Scientist: The target is a bacterial helicase HerA barrel domain-containing protein: METIKERERSPLSRFLPESLPLPSDAEDERTHVGEVVESSTTELIAQARELHGAPSFGQFVRVEADMPVVGIVFNVFTHSIEPNRRPTAYGKTEEELRLEQPQIFELLRTEFQALVIGYLEGDESVQILPPQPARIHSFVYLCSDEQVRSFTRTDDYLRSILNTSKIPTDELVIAVLRHTVRAHAHAPSYLVQMGKELSRLLSDDYDRLSSIIRRVVN

The starting minibinder is: MKEYVDEAIDAMENGDDSISYKDMEVIAYLALKFLALGFDEDLSEEEYEDLKAKAKRLLAYAEKKAAE

Structure prediction before any mutation:
Amino acid sequence: METIKERERSPLSRFLPESLPLPSDAEDERTHVGEVVESSTTELIAQARELHGAPSFGQFVRVEADMPVVGIVFNVFTHSIEPNRRPTAYGKTEEELRLEQPQIFELLRTEFQALVIGYLEGDESVQILPPQPARIHSFVYLCSDEQVRSFTRTDDYLRSILNTSKIPTDELVIAVLRHTVRAHAHAPSYLVQMGKELSRLLSDDYDRLSSIIRRVVN
Amino acid sequence: MKEYVDEAIDAMENGDDSISYKDMEVIAYLALKFLALGFDEDLSEEEYEDLKAKAKRLLAYAEKKAAE
Repeated sequence: METIKERERSPLSRFLPESLPLPSDAEDERTHVGEVVESSTTELIAQARELHGAPSFGQFVRVEADMPVVGIVFNVFTHSIEPNRRPTAYGKTEEELRLEQPQIFELLRTEFQALVIGYLEGDESVQILPPQPARIHSFVYLCSDEQVRSFTRTDDYLRSILNTSKIPTDELVIAVLRHTVRAHAHAPSYLVQMGKELSRLLSDDYDRLSSIIRRVVN
Repeated sequence: MKEYVDEAIDAMENGDDSISYKDMEVIAYLALKFLALGFDEDLSEEEYEDLKAKAKRLLAYAEKKAAE
């Protein structure tokens, strides 16, 4: 029996979320991506370690602690630390500005916001809000693929996203699922499981379900 | 993926309520996308066409049930 040629017309590279930043696991374990600057039970804000170096929209992060707090990045922004002032639009490339006026970049900060979805107790995911919020000044790291799999074995993370009223929930669901499918090695069983769960969570809104699924698998 | 489609086809043909028509639609949609993207690399030409035909039957059934 010959291999079907259909896969030659639709290369798997379109299926992978290659546009998302994917640092190595060894670097992730040793190098923080941010530091908490504001924290509540349900959300945190962290300053990225590098200007424009925040985790991606939809990426899982953990805040270092005895029981690390786990969150999903839902917003990334860059601003000036000078209150009530916007950076000037100089009409020059970044390269030109770094050569001519490097000091303007020292006033900029990249920050990211994460939705708290649970915490780690040893190697176990606990998908309830932590008893205490993440501590300010604690380092933030990317979650490993194993940690992502642990938090995404069930649909609880989708429920957390869909119950939040102040973020673009469908876009966040799409971004999170693209990361999560990669962590689950693109297993068809995982995609079927999450498709079924998402269908129930969206309560008969098939147009919405179809839009989300189409954008996850493309 | 074949296993999920076959299970859904059996439920459809036997009137079994264990799989809802909405779940059948999700299964069929994902199966067709996997085939279009070449994700299931081990299928023979016959297996590919069979899976594709079954997924299309599920979509047609789900569309009919949604209209009722």

Where is the site?

Colleague: On a mostly helical surface spanning target residues His186 to Asn218, plus Pro11, Leu12, Phe15 and Leu16. Every structure and binding effect here is predicted; no binder has been made or tested.

Scientist: The first round mutates the binder's second helix. Asp23 has no reliable contacts, since the starting pose is uncertain. Verdict on D23E?

Colleague: Strongly beneficial, as predicted, so it becomes the running best. Glu23 rests against target Lys196. Its extra methylene may help it reach this basic patch and favor the helix.

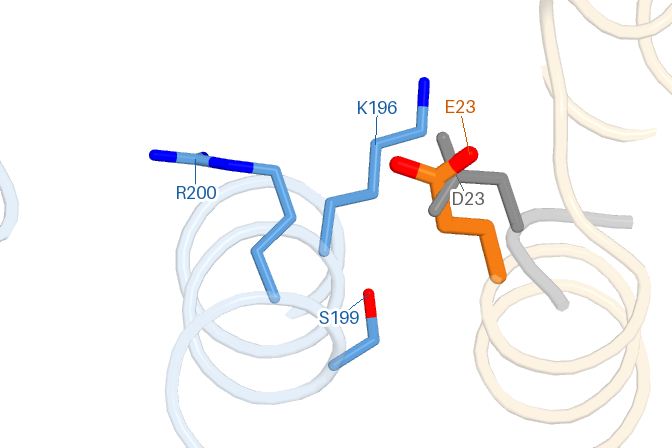
D23E beside target Lys196, Ser199 and Arg200, with the old side chain gray, the new orange and target residues blue. These views use one predicted model apiece and draw its polar contacts as dashes; the text follows the consensus of the predictions, so the two can differ.

Scientist: Tyr4, in helix 1, touches target Ser189 and Val192; Leu37, in helix 2, touches target Leu12. What happens to binding with Y4N/L37R?

Colleague: Predicted binding gets much weaker. Asn4 keeps Val192, and Arg37 hydrogen-bonds to target Asn218 and the Val217 backbone. But the binder shifts, losing contacts with target Tyr206 and Ser210, which may outweigh the new bonds.

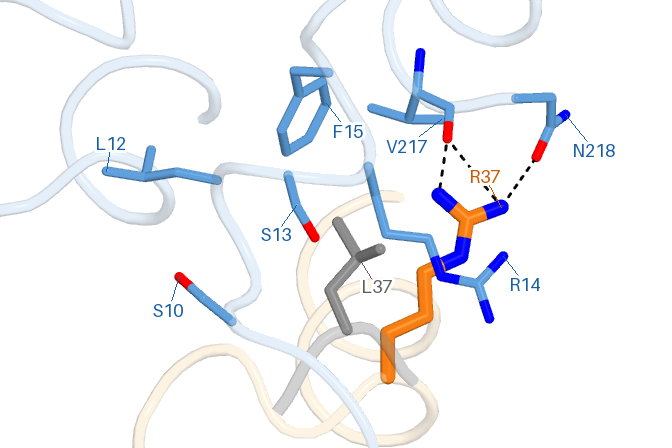
L37R near target Leu12, Phe15, Val217 and Asn218.

Scientist: Tyr21, in helix 2, lies against target Tyr206. Is Y21H tolerated without loss of affinity?

Colleague: No, predicted affinity drops sharply. His21 finds no steady partner, and binder Ala66 also leaves Tyr206, despite gains elsewhere. The smaller, more polar ring probably covers that tyrosine poorly.

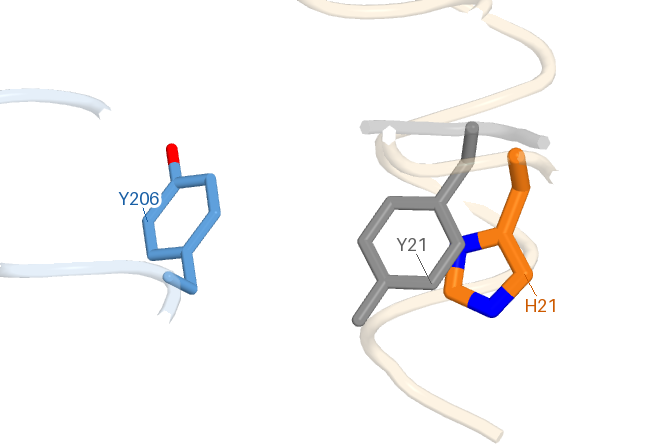
Y21H beside target Tyr206.

Scientist: Along helix 2, Lys33 touches target Val217 and Leu37 touches target Leu12. Should I prioritize K33L/L37I?

Colleague: No, expected binding falls steeply, and the model cannot place the binder reliably. No contacts explain it, and neither mutation is isolated.

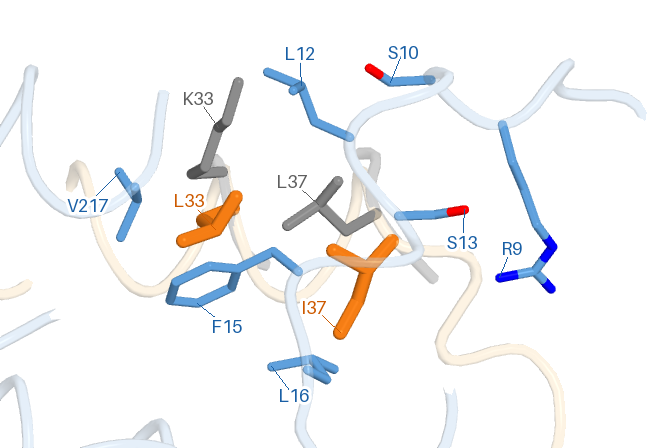
K33L/L37I laid onto the earlier pose, near target Leu12, Phe15 and Val217.

Scientist: Tyr4 still meets target Ser189 and Val192, while Ala36 in helix 2 has no steady partner. Up, down or flat after Y4E/A36Q?

Colleague: Down, in the model. Glu4 keeps only Val192, Gln36 stays unengaged, and binder Glu25 loses its hydrogen bond to target Ser210. Giving up the ring without gaining a salt bridge may contribute.

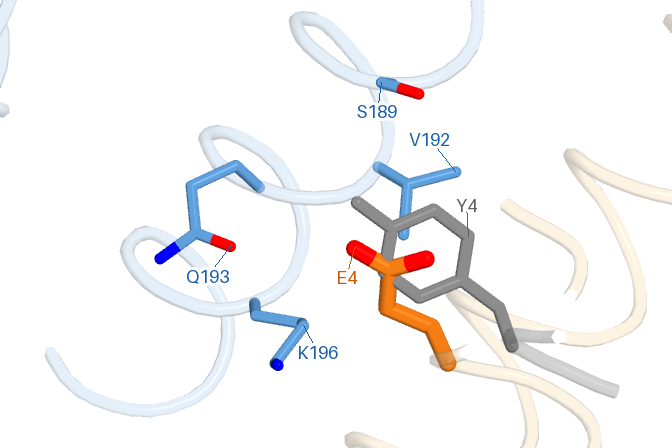
Y4E near target Ser189, Val192, Gln193 and Lys196.

Scientist: Take Tyr4 again, on target Ser189 and Val192, with Glu23, on target Lys196. Verdict on Y4L/E23I?

Colleague: Predicted to be highly detrimental, leaving the pose uncertain. Removing the acid beside Lys196 is a plausible cause, though Leu4 could contribute.

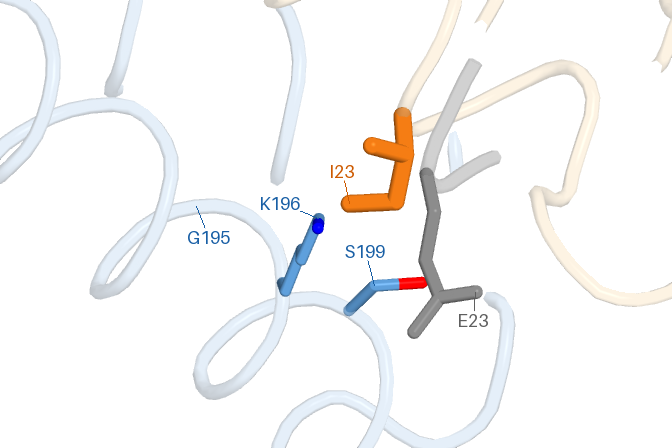
E23I near target Gly195, Lys196 and Ser199.

Scientist: Tyr29, in helix 2, contacts target Arg214 and Val217. What happens with Y29W?

Colleague: Computed binding weakens greatly. Trp29 keeps both and adds target Ile213, but the pose moves and binder Leu30 loses Ile213. The larger ring seems to displace its neighbor.

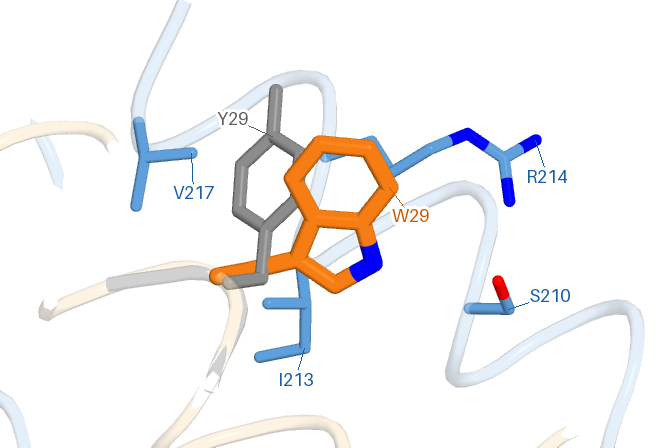
Y29W near target Ile213, Arg214 and Val217, with the old binder laid onto the new pose.

Scientist: Leu37 sits on target Leu12; Leu43, in a binder loop, makes no lasting target contact. Is L37M/L43A tolerated?

Colleague: No, much of the predicted affinity is lost. Neither new residue holds the target, and the binder shifts. Flexible methionine may fit less snugly, or Leu43 may support the binder's fold.

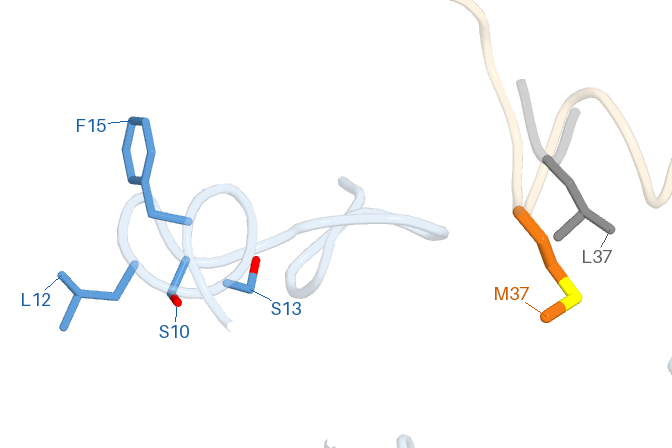
L37M near target Ser10, Leu12, Ser13 and Phe15.

Scientist: Tyr4 touches target Ser189 and Val192. Lys22, in helix 2, salt-bridges target Asp204, hydrogen-bonds to the Ser203 backbone and touches Tyr206. Should I prioritize Y4D/K22Q?

Colleague: Yes, predicted binding rises, making this the running best. Asp4 keeps Val192 and salt-bridges target Lys196, while Gln22 retains only Tyr206. Binder Tyr29 gains a hydrogen bond to target Asn218 and Phe34 reaches target Val217, though Glu25 loses Ser210. The new bridge, which Glu4 lacks, may help, but the mutations share the credit.

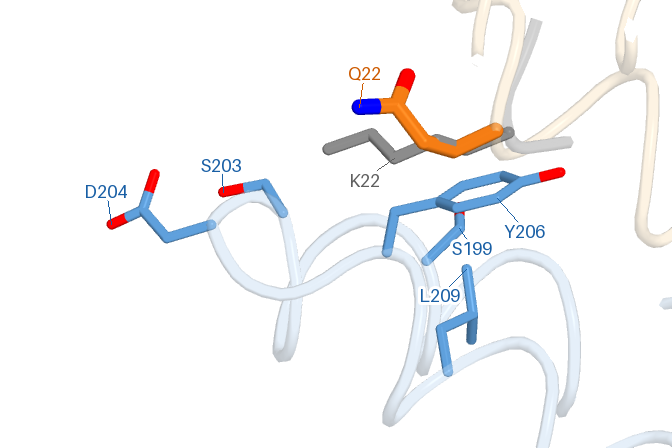
K22Q near target Ser203, Asp204, Tyr206 and Leu209.

Scientist: Leu30, midway along helix 2, nestles among target Leu191, Val192, Ile213 and Val217. Up, down or flat after L30G?

Colleague: Far down, by prediction. Gly30 only grazes Val192, the binder moves, and Asp4 and Glu23 both lose target Lys196. Glycine probably leaves a hydrophobic hollow and loosens the helix.

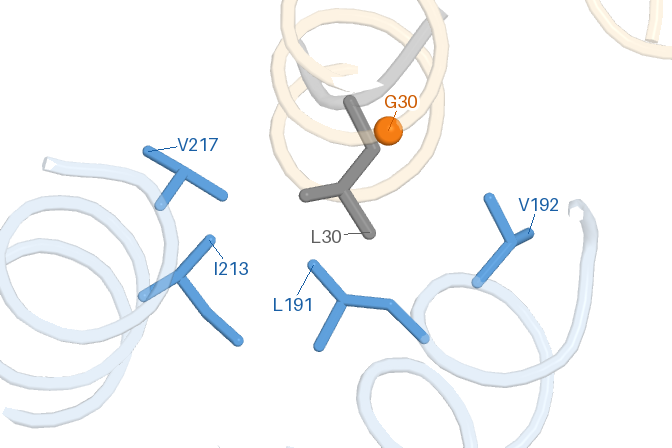
L30G among target Leu191, Val192, Ile213 and Val217.

Scientist: Lys33 now lies on target Val217 and hydrogen-bonds to Asn218. Verdict on K33E?

Colleague: Detrimental, in the model. Glu33 hardly reaches Val217, the pose shifts, and binder Tyr29, Leu30 and Phe34 each lose a contact. Lysine's long chain and hydrogen-bond donor apparently suit this edge better.

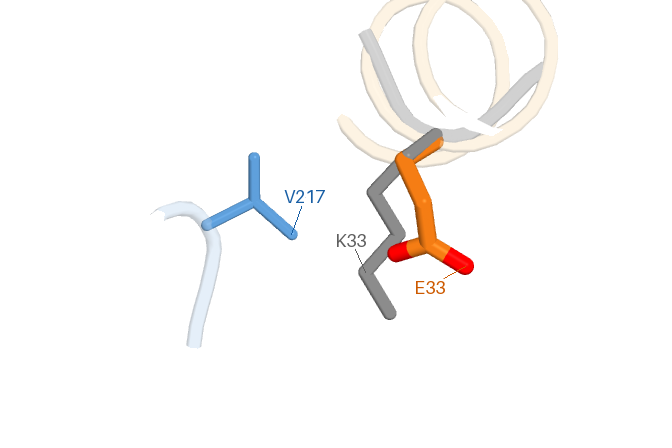
K33E beside target Val217, with the old binder laid onto the new pose.

Scientist: Glu25, in helix 2, touches and hydrogen-bonds to target Tyr206, and salt-bridges Arg214. What happens with E25F?

Colleague: Predicted binding improves, and this becomes the running best. Phe25 spreads across target Tyr206, Ser210, Ile213 and Arg214. Binder Gln22 gains target Leu209 and Phe34 gains Ala187, while Tyr29 loses Ile213. Burying this surface under a ring likely outweighs the lost polar bonds.

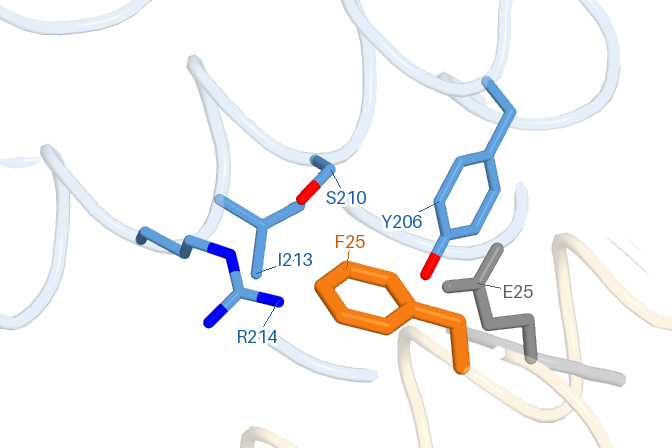
E25F against target Tyr206, Ser210, Ile213 and Arg214.

Scientist: Next door, Val26 fits against target Gly195, Leu209 and Ile213. Is V26N tolerated?

Colleague: No, modelled affinity falls a long way. Asn26 keeps Gly195 and hydrogen-bonds to the target's Val192 backbone, but leaves Leu209 and Ile213 as the pose shifts. A polar amide probably suits this greasy spot poorly.

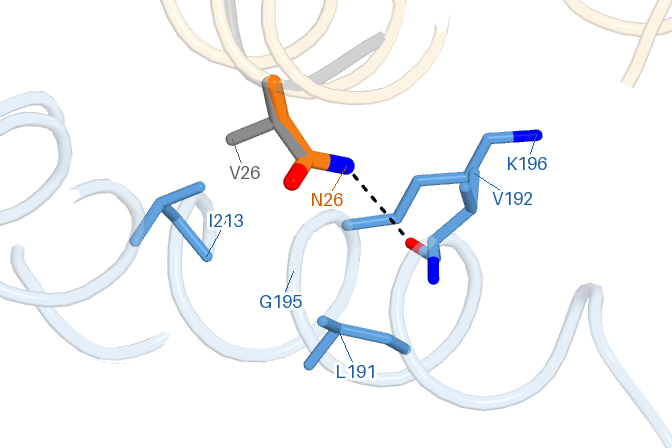
V26N near target Val192, Gly195 and Ile213, with the old binder laid onto the new pose.

Scientist: In helix 2, Leu32 has no steady target partner, while Phe34 contacts target Phe15, Ala187, Pro188, Leu191 and Val217. Should I prioritize L32V/F34W?

Colleague: No, expected binding falls. Val32 stays unengaged; Trp34 adds target Leu12 but loses Ala187 and Val217. The ring may be too bulky, although valine could also weaken the helix.

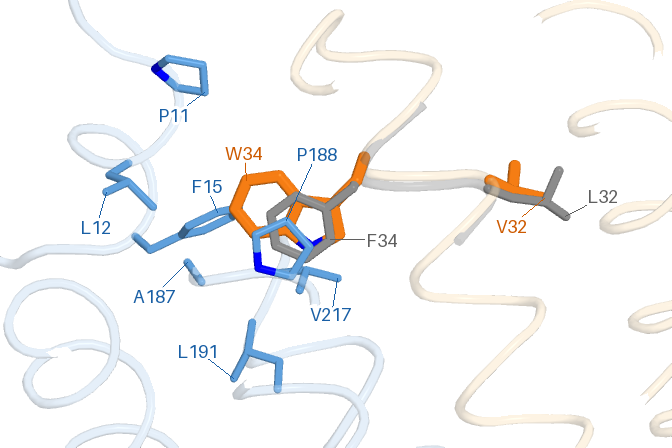
L32V/F34W with target Leu12, Phe15, Ala187, Pro188, Leu191 and Val217.

Scientist: Phe34 remains in that pocket, and Ala36 still lacks a partner. Up, down or flat after F34V/A36Q?

Colleague: Down, as computed. Val34 reaches only target Pro188, and Gln36 holds nothing. An underfilled pocket is the likely reason, though Gln36 may contribute.

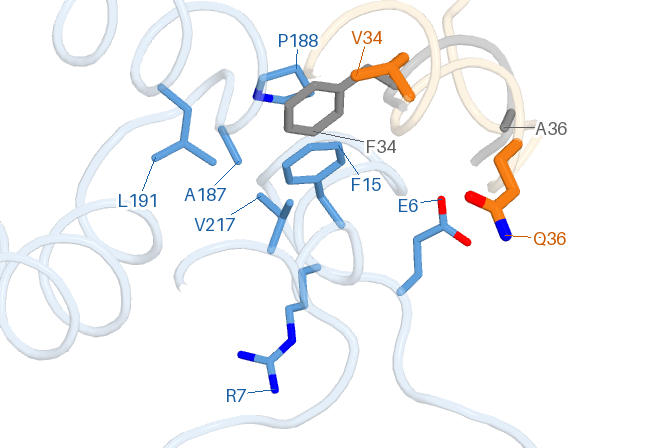
F34V/A36Q with target Phe15, Ala187, Pro188, Leu191 and Val217.

Scientist: Gln22 touches target Leu209; Tyr29 contacts target Arg214 and Val217 and hydrogen-bonds to Asn218. Verdict on Q22L/Y29D?

Colleague: Predicted to be detrimental. Leu22 adds target Asp204 and Tyr206, while Asp29 touches Ile213 and salt-bridges Arg214. Yet the binder shifts, Leu30 loses Val217 and Lys33 loses Asn218. Removing the tyrosine may unsettle that edge, but its effect isn't isolated.

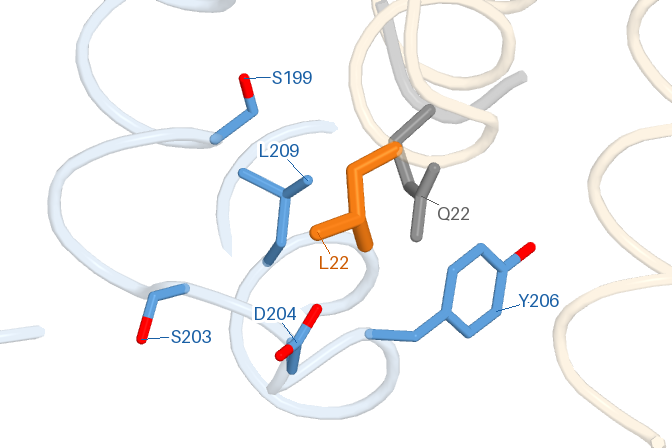
Q22L near target Asp204, Tyr206 and Leu209.

Scientist: Which design is best overall?

Colleague: The one carrying Y4D/K22Q/D23E/E25F, with a confidently modelled interface and far better predicted binding than the start: MKEDVDEAIDAMENGDDSISYQEMFVIAYLALKFLALGFDEDLSEEEYEDLKAKAKRLLAYAEKKAAE

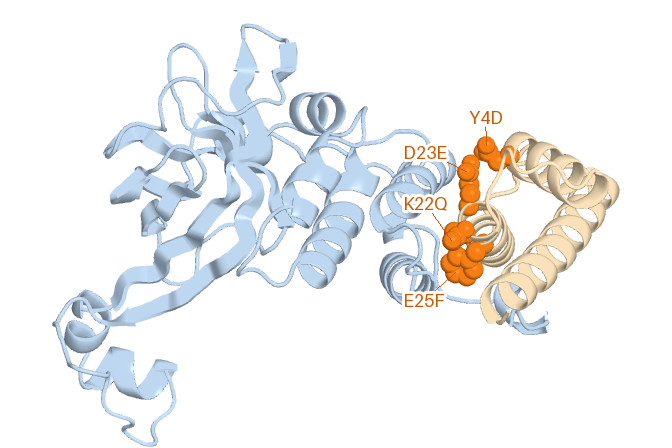
The whole final complex, with the target pale blue, the binder pale orange and side chains that differ from the start as orange spheres.

Scientist: So what does this target want from a binder?

Colleague: The predictions favor a helix with closely fitted hydrophobic side chains: binder Phe25 across target Tyr206 and Ile213, Val26 against Gly195 and Leu209, Leu30 between Leu191 and Val217, and Phe34 by Phe15 and Pro188. Binder Leu37 and Phe39 extend the cover over target Phe15, Leu12 and Leu16.

Around that core, they favor acids facing the target's basic residues, with binder Asp4 bridging to Lys196, Glu23 to Arg200 and Glu63 to Arg214. They also favor keeping binder Tyr21 on target Tyr206, and Tyr29 and Lys33 by target Val217 and Asn218.

They argue against hollowing out the core, making it polar, or enlarging its rings to tryptophan. A new hydrogen bond or salt bridge offers little predicted benefit when the helix shifts and loses its hydrophobic contacts.